The target is an ESAT-6-like protein from unclassified Candidatus Epulonipiscium.

Target sequence: MADLIQVTPEELRERANDVRKCRDRSDESMTNIASLIRGLNEIWTGEAQVAFENKLNSLQNKFVMFSEGMARYANAMDTAANELENTDRRLSNTINNFMV

Starting minibinder: DFDAPRRRLVRVRAEHARAVAGDPEPTRWRRLKDALAELLLKMIEAWLFFAEVPEDHPEWQVFGPDDVRDLFELVAMLAAN

Predicted complex (target, then binder):
């Protein structure tokens, strides 16, 4: 097996599942942000707090796009695993014919 | 290039973990601040994990180096206040 690239379908599917778990945790974290900001606003006020919220808000669209990117990446890994299985079967048959 | 933000993440996470472990009964301010810092550190970790994805897939390159720097600055602002 090649050390540089994970080439087995099983490893690609495991990667996809790991990414989906990472995405789920990231999405849950993003859902909690509004509650945390509300709590912070009760305690933390002033120019530093405004600067913090402005910077965080400028990143929120990127958090959403990152979640969508993780979903697309995971789906692409599953698709690649399916294609690799099909190619491996055809290659295996070709090699066996040469060895006979 | 990715070595510098990975080293910074290791250091900042260690500092965060020590601060959390050293306060067994945190105030509400401390709990909210620590929870938000942990969320931001998880986003940095997730981005650095994807930094090894091939650059030919632009939908996977949502965060750039400036965004990672901004995330670290947010963590620092929480630690300072």
């Amino acid at each position: 097996m090649a050390d540089l690239i994970q080439v087995t379908p099983e490893e690609l599917r495991e990667r996809a599942n790991d990414v989906r778990k990472c995405r789920d945790r990231s999405d849950e974290s993003m859902t909690n942000i509004a509650s945390l900001i509300r709590g912070l606003n009760e305690i933390w006020t002033g120019e530093a707090q405004v600067a913090f919220e402005n910077k965080l808000n400028s990143l929120q669209n990127k958090f959403v796009m990152f979640s969508e990117g993780m979903a697309r990446y995971a789906n692409a890994m599953d698709t690649a695993a399916n294609e690799l299985e099909n190619t491996d079967r055809r290659l295996s048959n070709t090699i066996n014919n040469f060895m006979v | 290039d990715f070595d510098a933000p990975r080293r910074r993440l290791v250091r900042v996470r260690a500092e965060h973990a020590r601060a959390v472990a050293g306060d067994p009964e945190p105030t509400r301010w401390r709990r909210l601040k620590d929870a938000l810092a942990e969320l931001l550190l998880k986003m940095i970790e997730a981005w650095l994990f994807f930094a090894e994805v091939p650059e030919d897939h632009p939908e996977w390159q949502v965060f750039g180096p400036d965004d990672v720097r901004d995330l670290f600055e947010l963590v620092a602002m929480l630690a300072a206040n």

All structures and binding outcomes here are a computer model's predictions, not measurements.

## Step 1

What does p.Trp60Asp do in a loop of the binder?

Predicted binding stays about the same, and the starting sequence remains the working design. Trp60 rests against target Tyr73, whereas aspartate finds no lasting partner, so this aromatic contact appears dispensable.

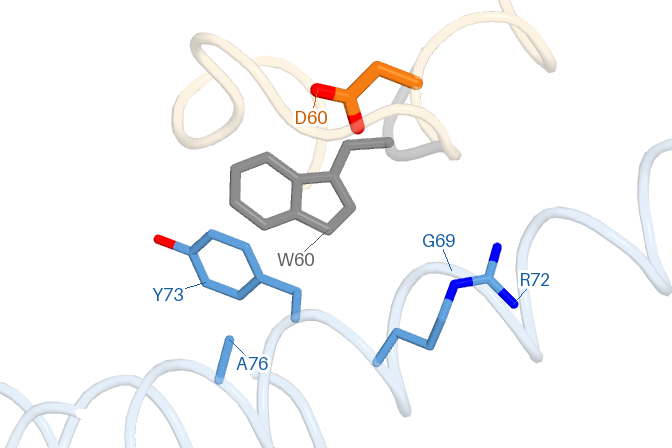
The p.Trp60Asp swap near target Arg72 and Tyr73, with the old side chain gray, the new one orange and target residues blue. These views use one predicted model apiece and draw its polar contacts as dashes; the text goes by what most predictions agree on, which may be fewer bonds.

## Step 2

How does the binder fare with p.Arg28Tyr in helix 2 and p.Leu74Ile in helix 3?

It is predicted to bind more weakly. Uncharged tyrosine cannot keep Arg28's salt bridge to target Glu42. Ile74 still meets target Phe52 and Leu56 but leaves Lys55, which also loses its salt bridge to binder Glu73. Either swap could be responsible.

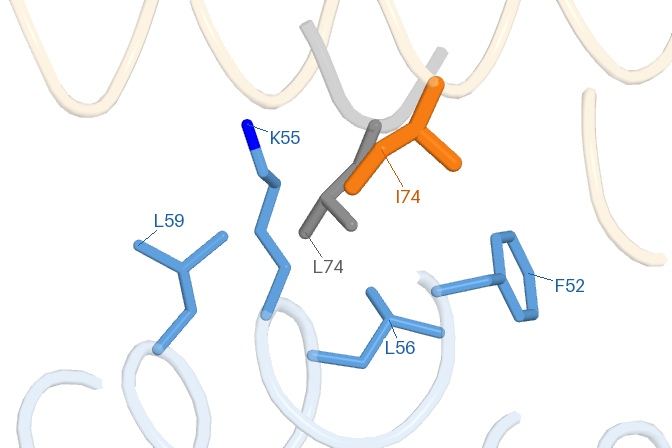
The p.Leu74Ile swap among target Phe52, Lys55 and Leu56.

## Step 3

What happens when the binder loop takes p.Trp60Val and p.Phe63Gln?

The pair scores far below the working design, with no reliable placement on the target. Originally, Trp60 touches target Tyr73, and binder Phe63 lies against target Lys62 and Phe66. Since position 60 tolerates aspartate, replacing the phenylalanine ring with a polar amide is the likelier cause.

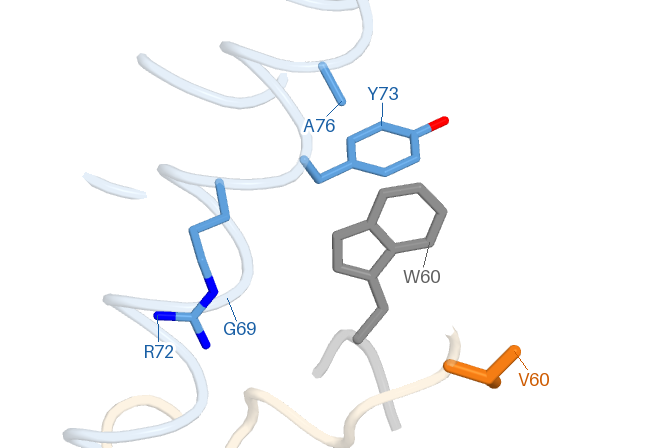
The p.Trp60Val swap, overlaid on the earlier pose near target Arg72 and Tyr73.

## Step 4

Does a larger ring in helix 2, p.Phe50Trp, make a difference?

The prediction hardly moves. Tryptophan keeps phenylalanine's contacts with target Val19, Phe66, Met70 and Tyr73 and adds Gly69. This largely hydrophobic patch seems to accommodate either ring.

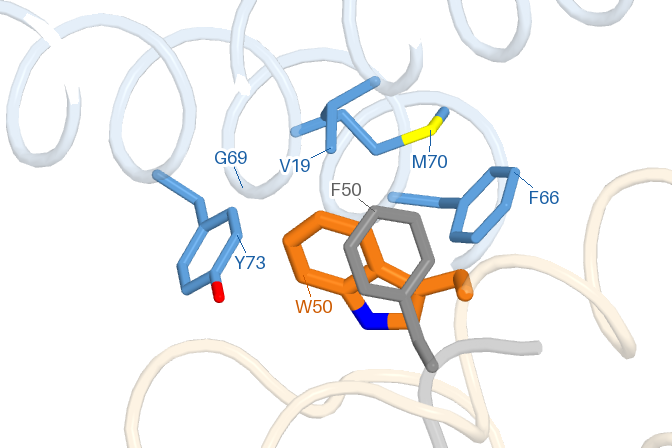
The p.Phe50Trp swap among target Val19, Phe66, Met70 and Tyr73.

## Step 5

What follows from p.Arg28Val in helix 2 with p.Asp67Pro in helix 3?

The variant is predicted to bind far more weakly, and its pose is uncertain. Neither new residue can sustain the old salt bridges, from Arg28 to target Glu42 and from Asp67 to target Lys62. Proline may also distort the helix.

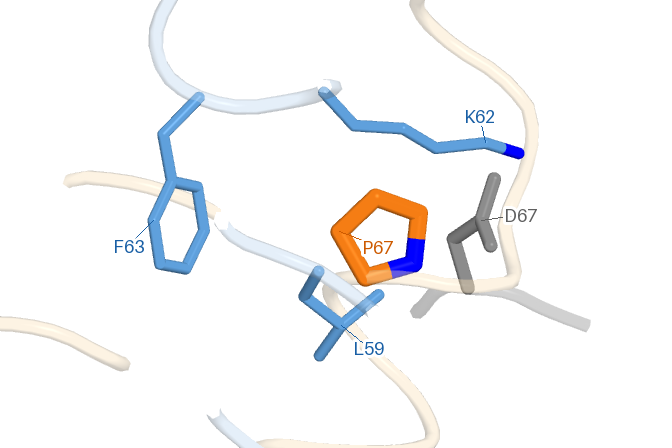
The p.Asp67Pro swap, overlaid on the earlier pose near target Leu59, Lys62 and Phe63.

## Step 6

How does p.Asn81Thr, at the binder's tail, compare?

It scores about level with the working design. Threonine gives up Asn81's contact with target Trp44, and the binder shifts. Its Arg8 and Arg11 form salt bridges with target Glu47, perhaps offsetting the one lost between Arg28 and target Glu42.

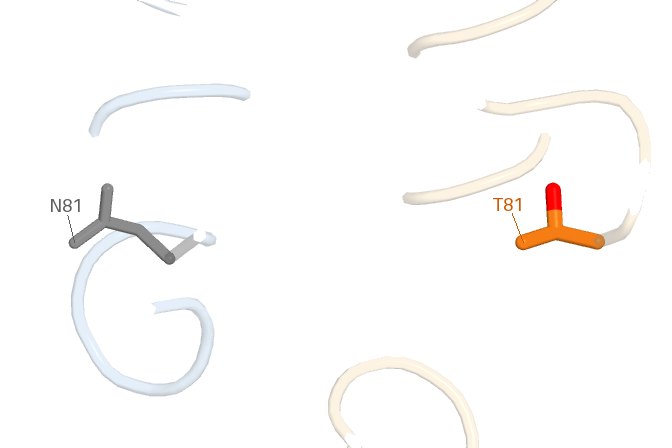
The p.Asn81Thr swap, with the old binder overlaid on the new pose.

## Step 7

What comes of p.Phe50Ala in helix 2 plus p.Leu71Glu in helix 3?

Predicted binding is far weaker, and no dependable complex emerges. Alanine removes the ring lying among target Val19, Phe66, Met70 and Tyr73, while glutamate puts charge where Leu71 meets target Leu59 and Phe63. Both plausibly disrupt hydrophobic packing.

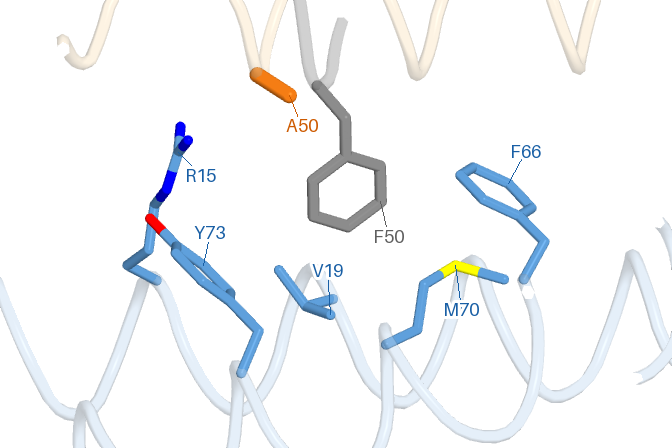
The p.Phe50Ala swap, overlaid on the earlier pose near target Val19, Phe66 and Tyr73.

## Step 8

How do p.Leu36Met in helix 2 and p.Leu74Trp in helix 3 perform?

Together they score far below the working design, leaving the pose unresolved. Binder Leu36 ordinarily meets target Leu36 and Phe52, and Leu74 fits against target Phe52, Lys55 and Leu56. Tryptophan may be too bulky there, though methionine could contribute.

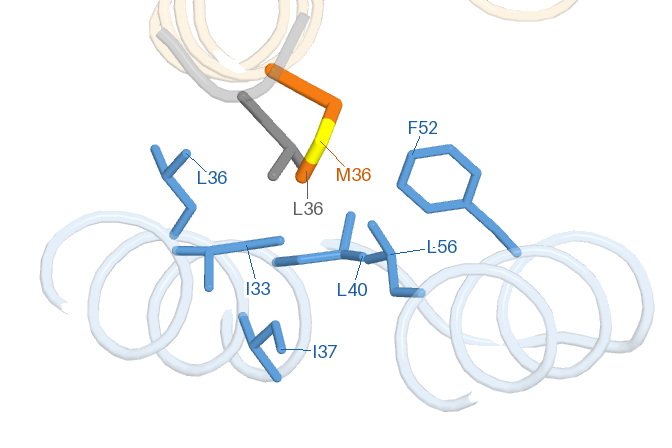
The p.Leu36Met swap near target Leu36, Leu40 and Phe52.

## Step 9

What if p.Leu74Trp is instead paired with p.Met43Ile in helix 2?

This variant is also predicted to bind far more weakly, without a trustworthy pose. Branched isoleucine might disturb the contact flexible Met43 makes with target Phe63. Suspicion falls mainly on the shared Trp74, although it is never tested alone.

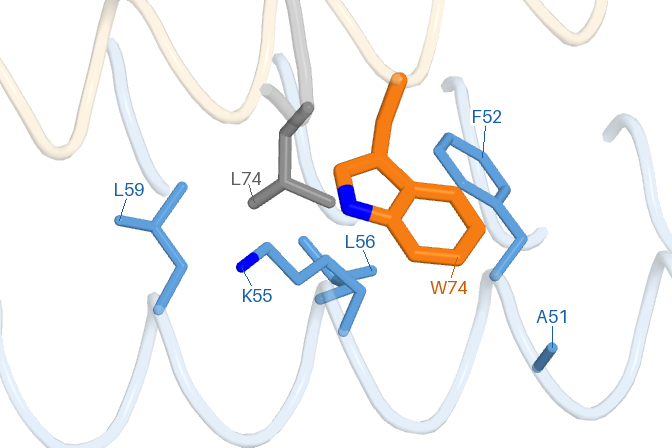
The p.Leu74Trp swap near target Phe52, Lys55 and Leu56.

## Step 10

Where do p.Trp29Phe and p.Leu36Tyr, both in helix 2, leave the binder?

It scores below the working design. Phe29 retains contact with target Leu40, Ile43 and Trp44. Tyr36 reaches further than leucine, hydrogen-bonding to the target backbone at Ile33 and Ile37, but binder Ala35 loses target Leu36 and binder Leu71 loses target Leu59. The added bulk may unsettle packing elsewhere.

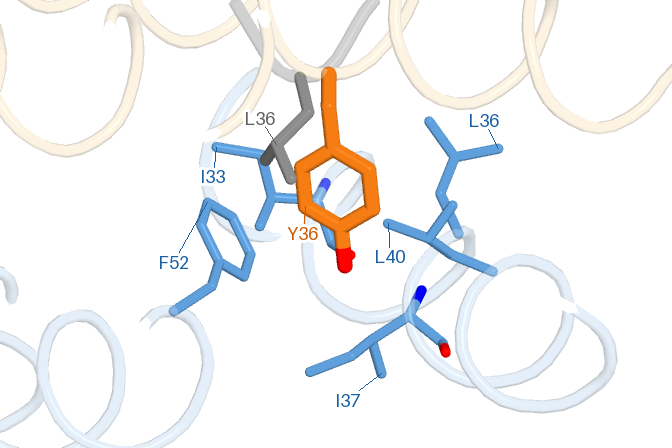
The p.Leu36Tyr swap among target Ile33, Ile37 and Phe52.

## Step 11

What is the effect of p.Glu59Leu in the binder loop?

Predicted binding is essentially unchanged. Glutamate lies against target Arg72, whereas leucine meets target Phe66 and Gly69. Elsewhere, binder Phe63 gains target Leu59 and binder Leu71 loses target Phe63, so the changes may cancel.

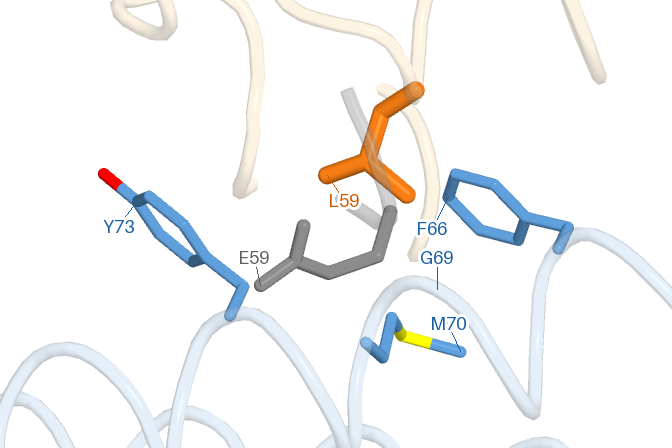
The p.Glu59Leu swap near target Phe66 and Gly69, with the old binder overlaid on the new pose.

## Step 12

Does p.Asp67Tyr in helix 3 alter the prediction?

The variant roughly ties with the working design. Tyrosine forfeits the salt bridge to target Lys62 but lies against that residue and target Leu59. Packing apparently can replace the charge pair, so losing this bridge alone is unlikely to explain step 5.

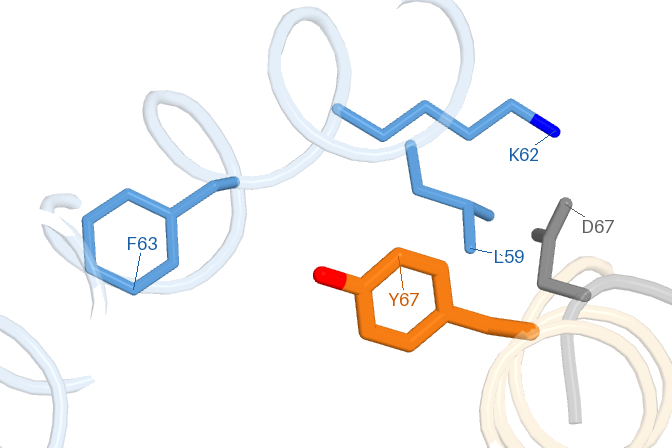
The p.Asp67Tyr swap beside target Leu59, Lys62 and Phe63.

## Step 13

What does p.Leu39Glu do in helix 2?

The binder is predicted to bind far more tightly and becomes the working design. Leucine touches target Ser29 and Ile33. Glutamate keeps the Ile33 contact and hydrogen-bonds to target Ser29 and Asn32, which probably suits this partly polar patch better. Binder Leu36 also gains target Leu40, and binder Val53 gains a backbone hydrogen bond to target Tyr73.

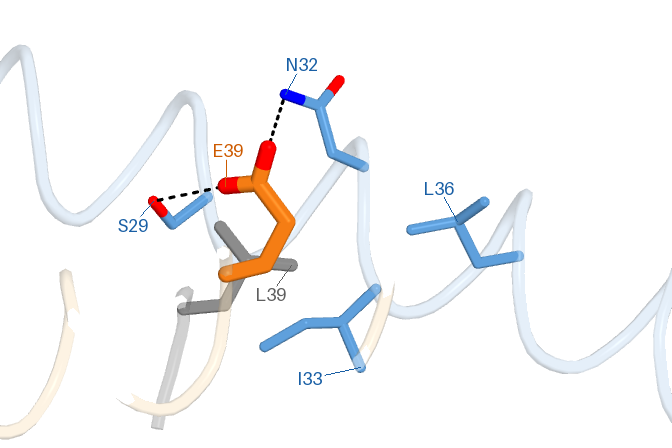
The p.Leu39Glu swap beside target Ser29, Asn32 and Ile33.

## Step 14

With Glu39 in place, how do p.Leu74Phe in helix 3 and p.Asn81Asp at the tail fare?

They score below the working design. Phe74 adds target Leu59 to leucine's contacts, Asp81 loses a glancing contact with target Ala48, and binder Val53's hydrogen bond to target Tyr73 disappears. Since the tail tolerates threonine, a poorer fit at 74 seems the likelier cause.

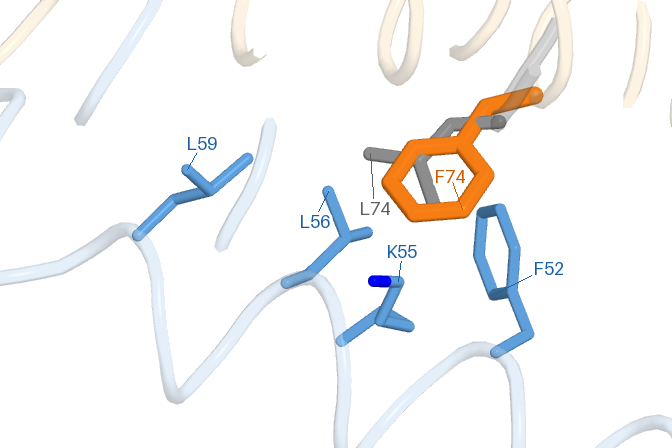
The p.Leu74Phe swap among target Phe52, Lys55, Leu56 and Leu59.

## Step 15

What happens when helix 2 takes p.Trp29Glu and p.Trp47Ile?

The variant scores above the working design and replaces it, carrying both swaps forward. Trp29 covers target Leu40, Ile43 and Trp44; Glu29 keeps only Ile43, while binder Lys33 takes up Leu40 and Trp44. Position 47 touches target Phe66 before and after. Smaller side chains may let the helix settle better, but neither swap can be credited alone.

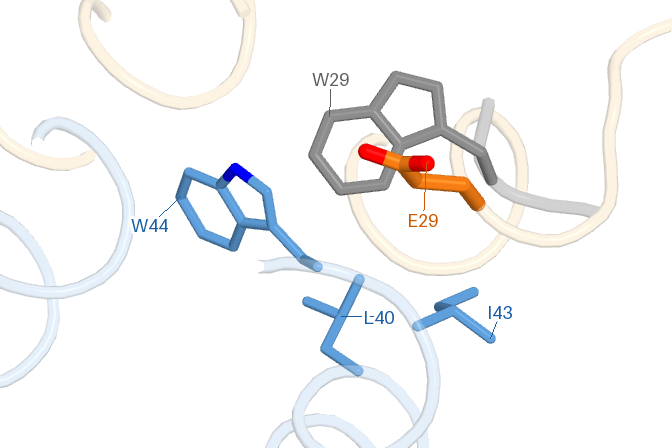
The p.Trp29Glu swap near target Leu40, Ile43 and Trp44.

## Step 16

How do p.Leu32Ser and p.Leu36Trp in helix 2 compare?

The binder is predicted to bind more weakly. Leu32 lies against target Gly39 and Leu40, whereas serine only grazes target Ile43. Trp36 gains target Leu40, Ile43 and Trp44 but abandons Ile33 and Ile37. The new contacts apparently cannot make up for the leucines' fit.

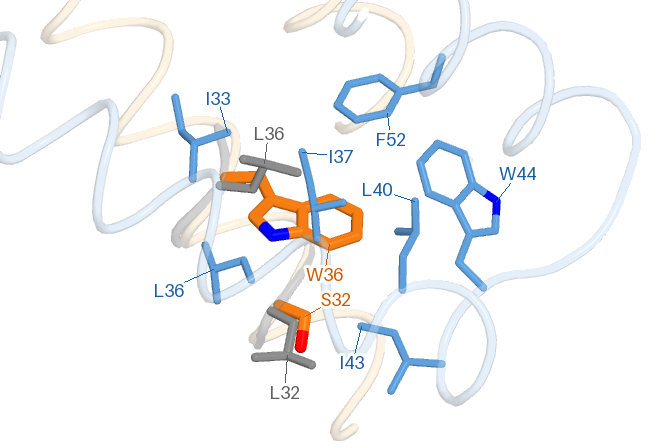
The p.Leu32Ser and p.Leu36Trp swaps near target Ile33, Leu40 and Trp44.

## Step 17

What do p.Ala46Leu and p.Phe49Tyr do in helix 2?

They leave predicted binding about where it is. Leu46 keeps alanine's contact with target Phe66 and adds Cys22, Arg25 and Ser26. Tyr49 retains target Cys22 but loses Asp18, and binder Phe50 loses target Tyr73, possibly offsetting the gains.

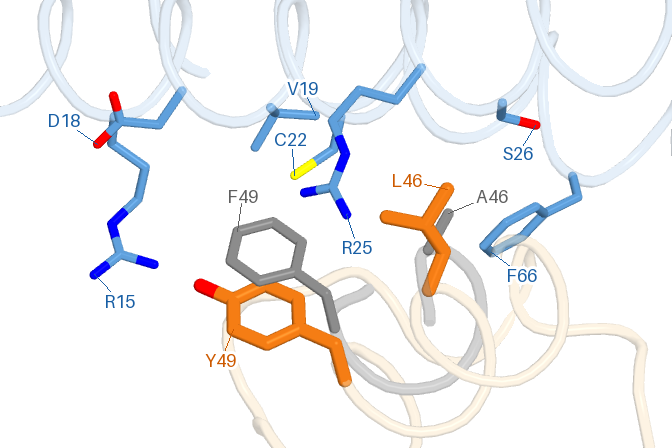
The p.Ala46Leu and p.Phe49Tyr swaps near target Asp18, Cys22 and Phe66.

## Step 18

What results from p.Ala46Asn in helix 2 with p.Trp60Val in the loop?

The pair scores on a par with the working design, which is retained. Position 46 trades target Phe66 for Cys22, while position 60 keeps target Tyr73 and trades Ala76 for Met70. This tolerance of Val60 further implicates p.Phe63Gln in step 3.

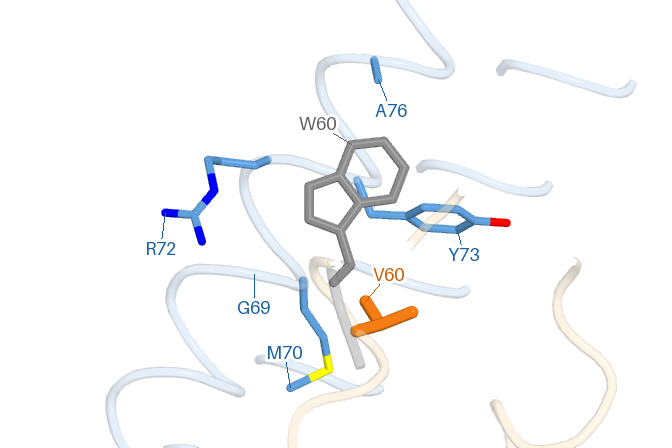
The p.Trp60Val swap near target Met70, Tyr73 and Ala76.

## What this target wants

The best design overall comes from step 15. It carries p.Trp29Glu, p.Leu39Glu and p.Trp47Ile and is predicted to bind far more tightly than the start.

Final sequence: DFDAPRRRLVRVRAEHARAVAGDPEPTRERRLKDALAEELLKMIEAILFFAEVPEDHPEWQVFGPDDVRDLFELVAMLAAN

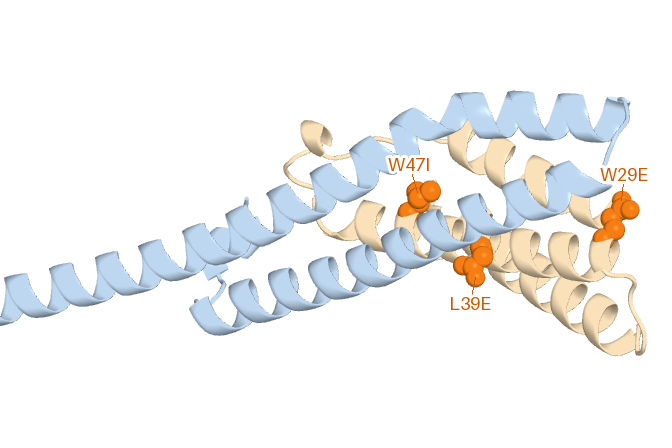
The whole final complex, with the target pale blue, the binder pale orange and side chains that differ from the start as orange spheres.

The predictions favor a mostly hydrophobic binder face with a polar partner, Glu39, for target Ser29 and Asn32. In helix 2, Leu32 and Leu36 cover the target stretch from Ile33 to Leu40, Met43 meets target Phe63, and an aromatic ring at 50 sits among target Val19, Phe66, Met70 and Tyr73. The binder's loop Phe63 also meets target Phe66, while Leu71 and Leu74 cover target Phe52, Leu56 and Leu59. Glu29 and Ile47 are favored as a pair over tryptophans.

Binder Arg28, Asp67 and Asp70 form salt bridges with target Glu42, Lys62 and Lys55, respectively, though tyrosine serves about as well at 67. Binder positions 46, 49, 59, 60 and 81 accept some variation without predicted gain.

On the evidence of paired swaps, the predictions disfavor bulky rings at binder positions 36 and 74, small residues at 32 and 50, polar or charged ones at 63 and 71, and proline at 67.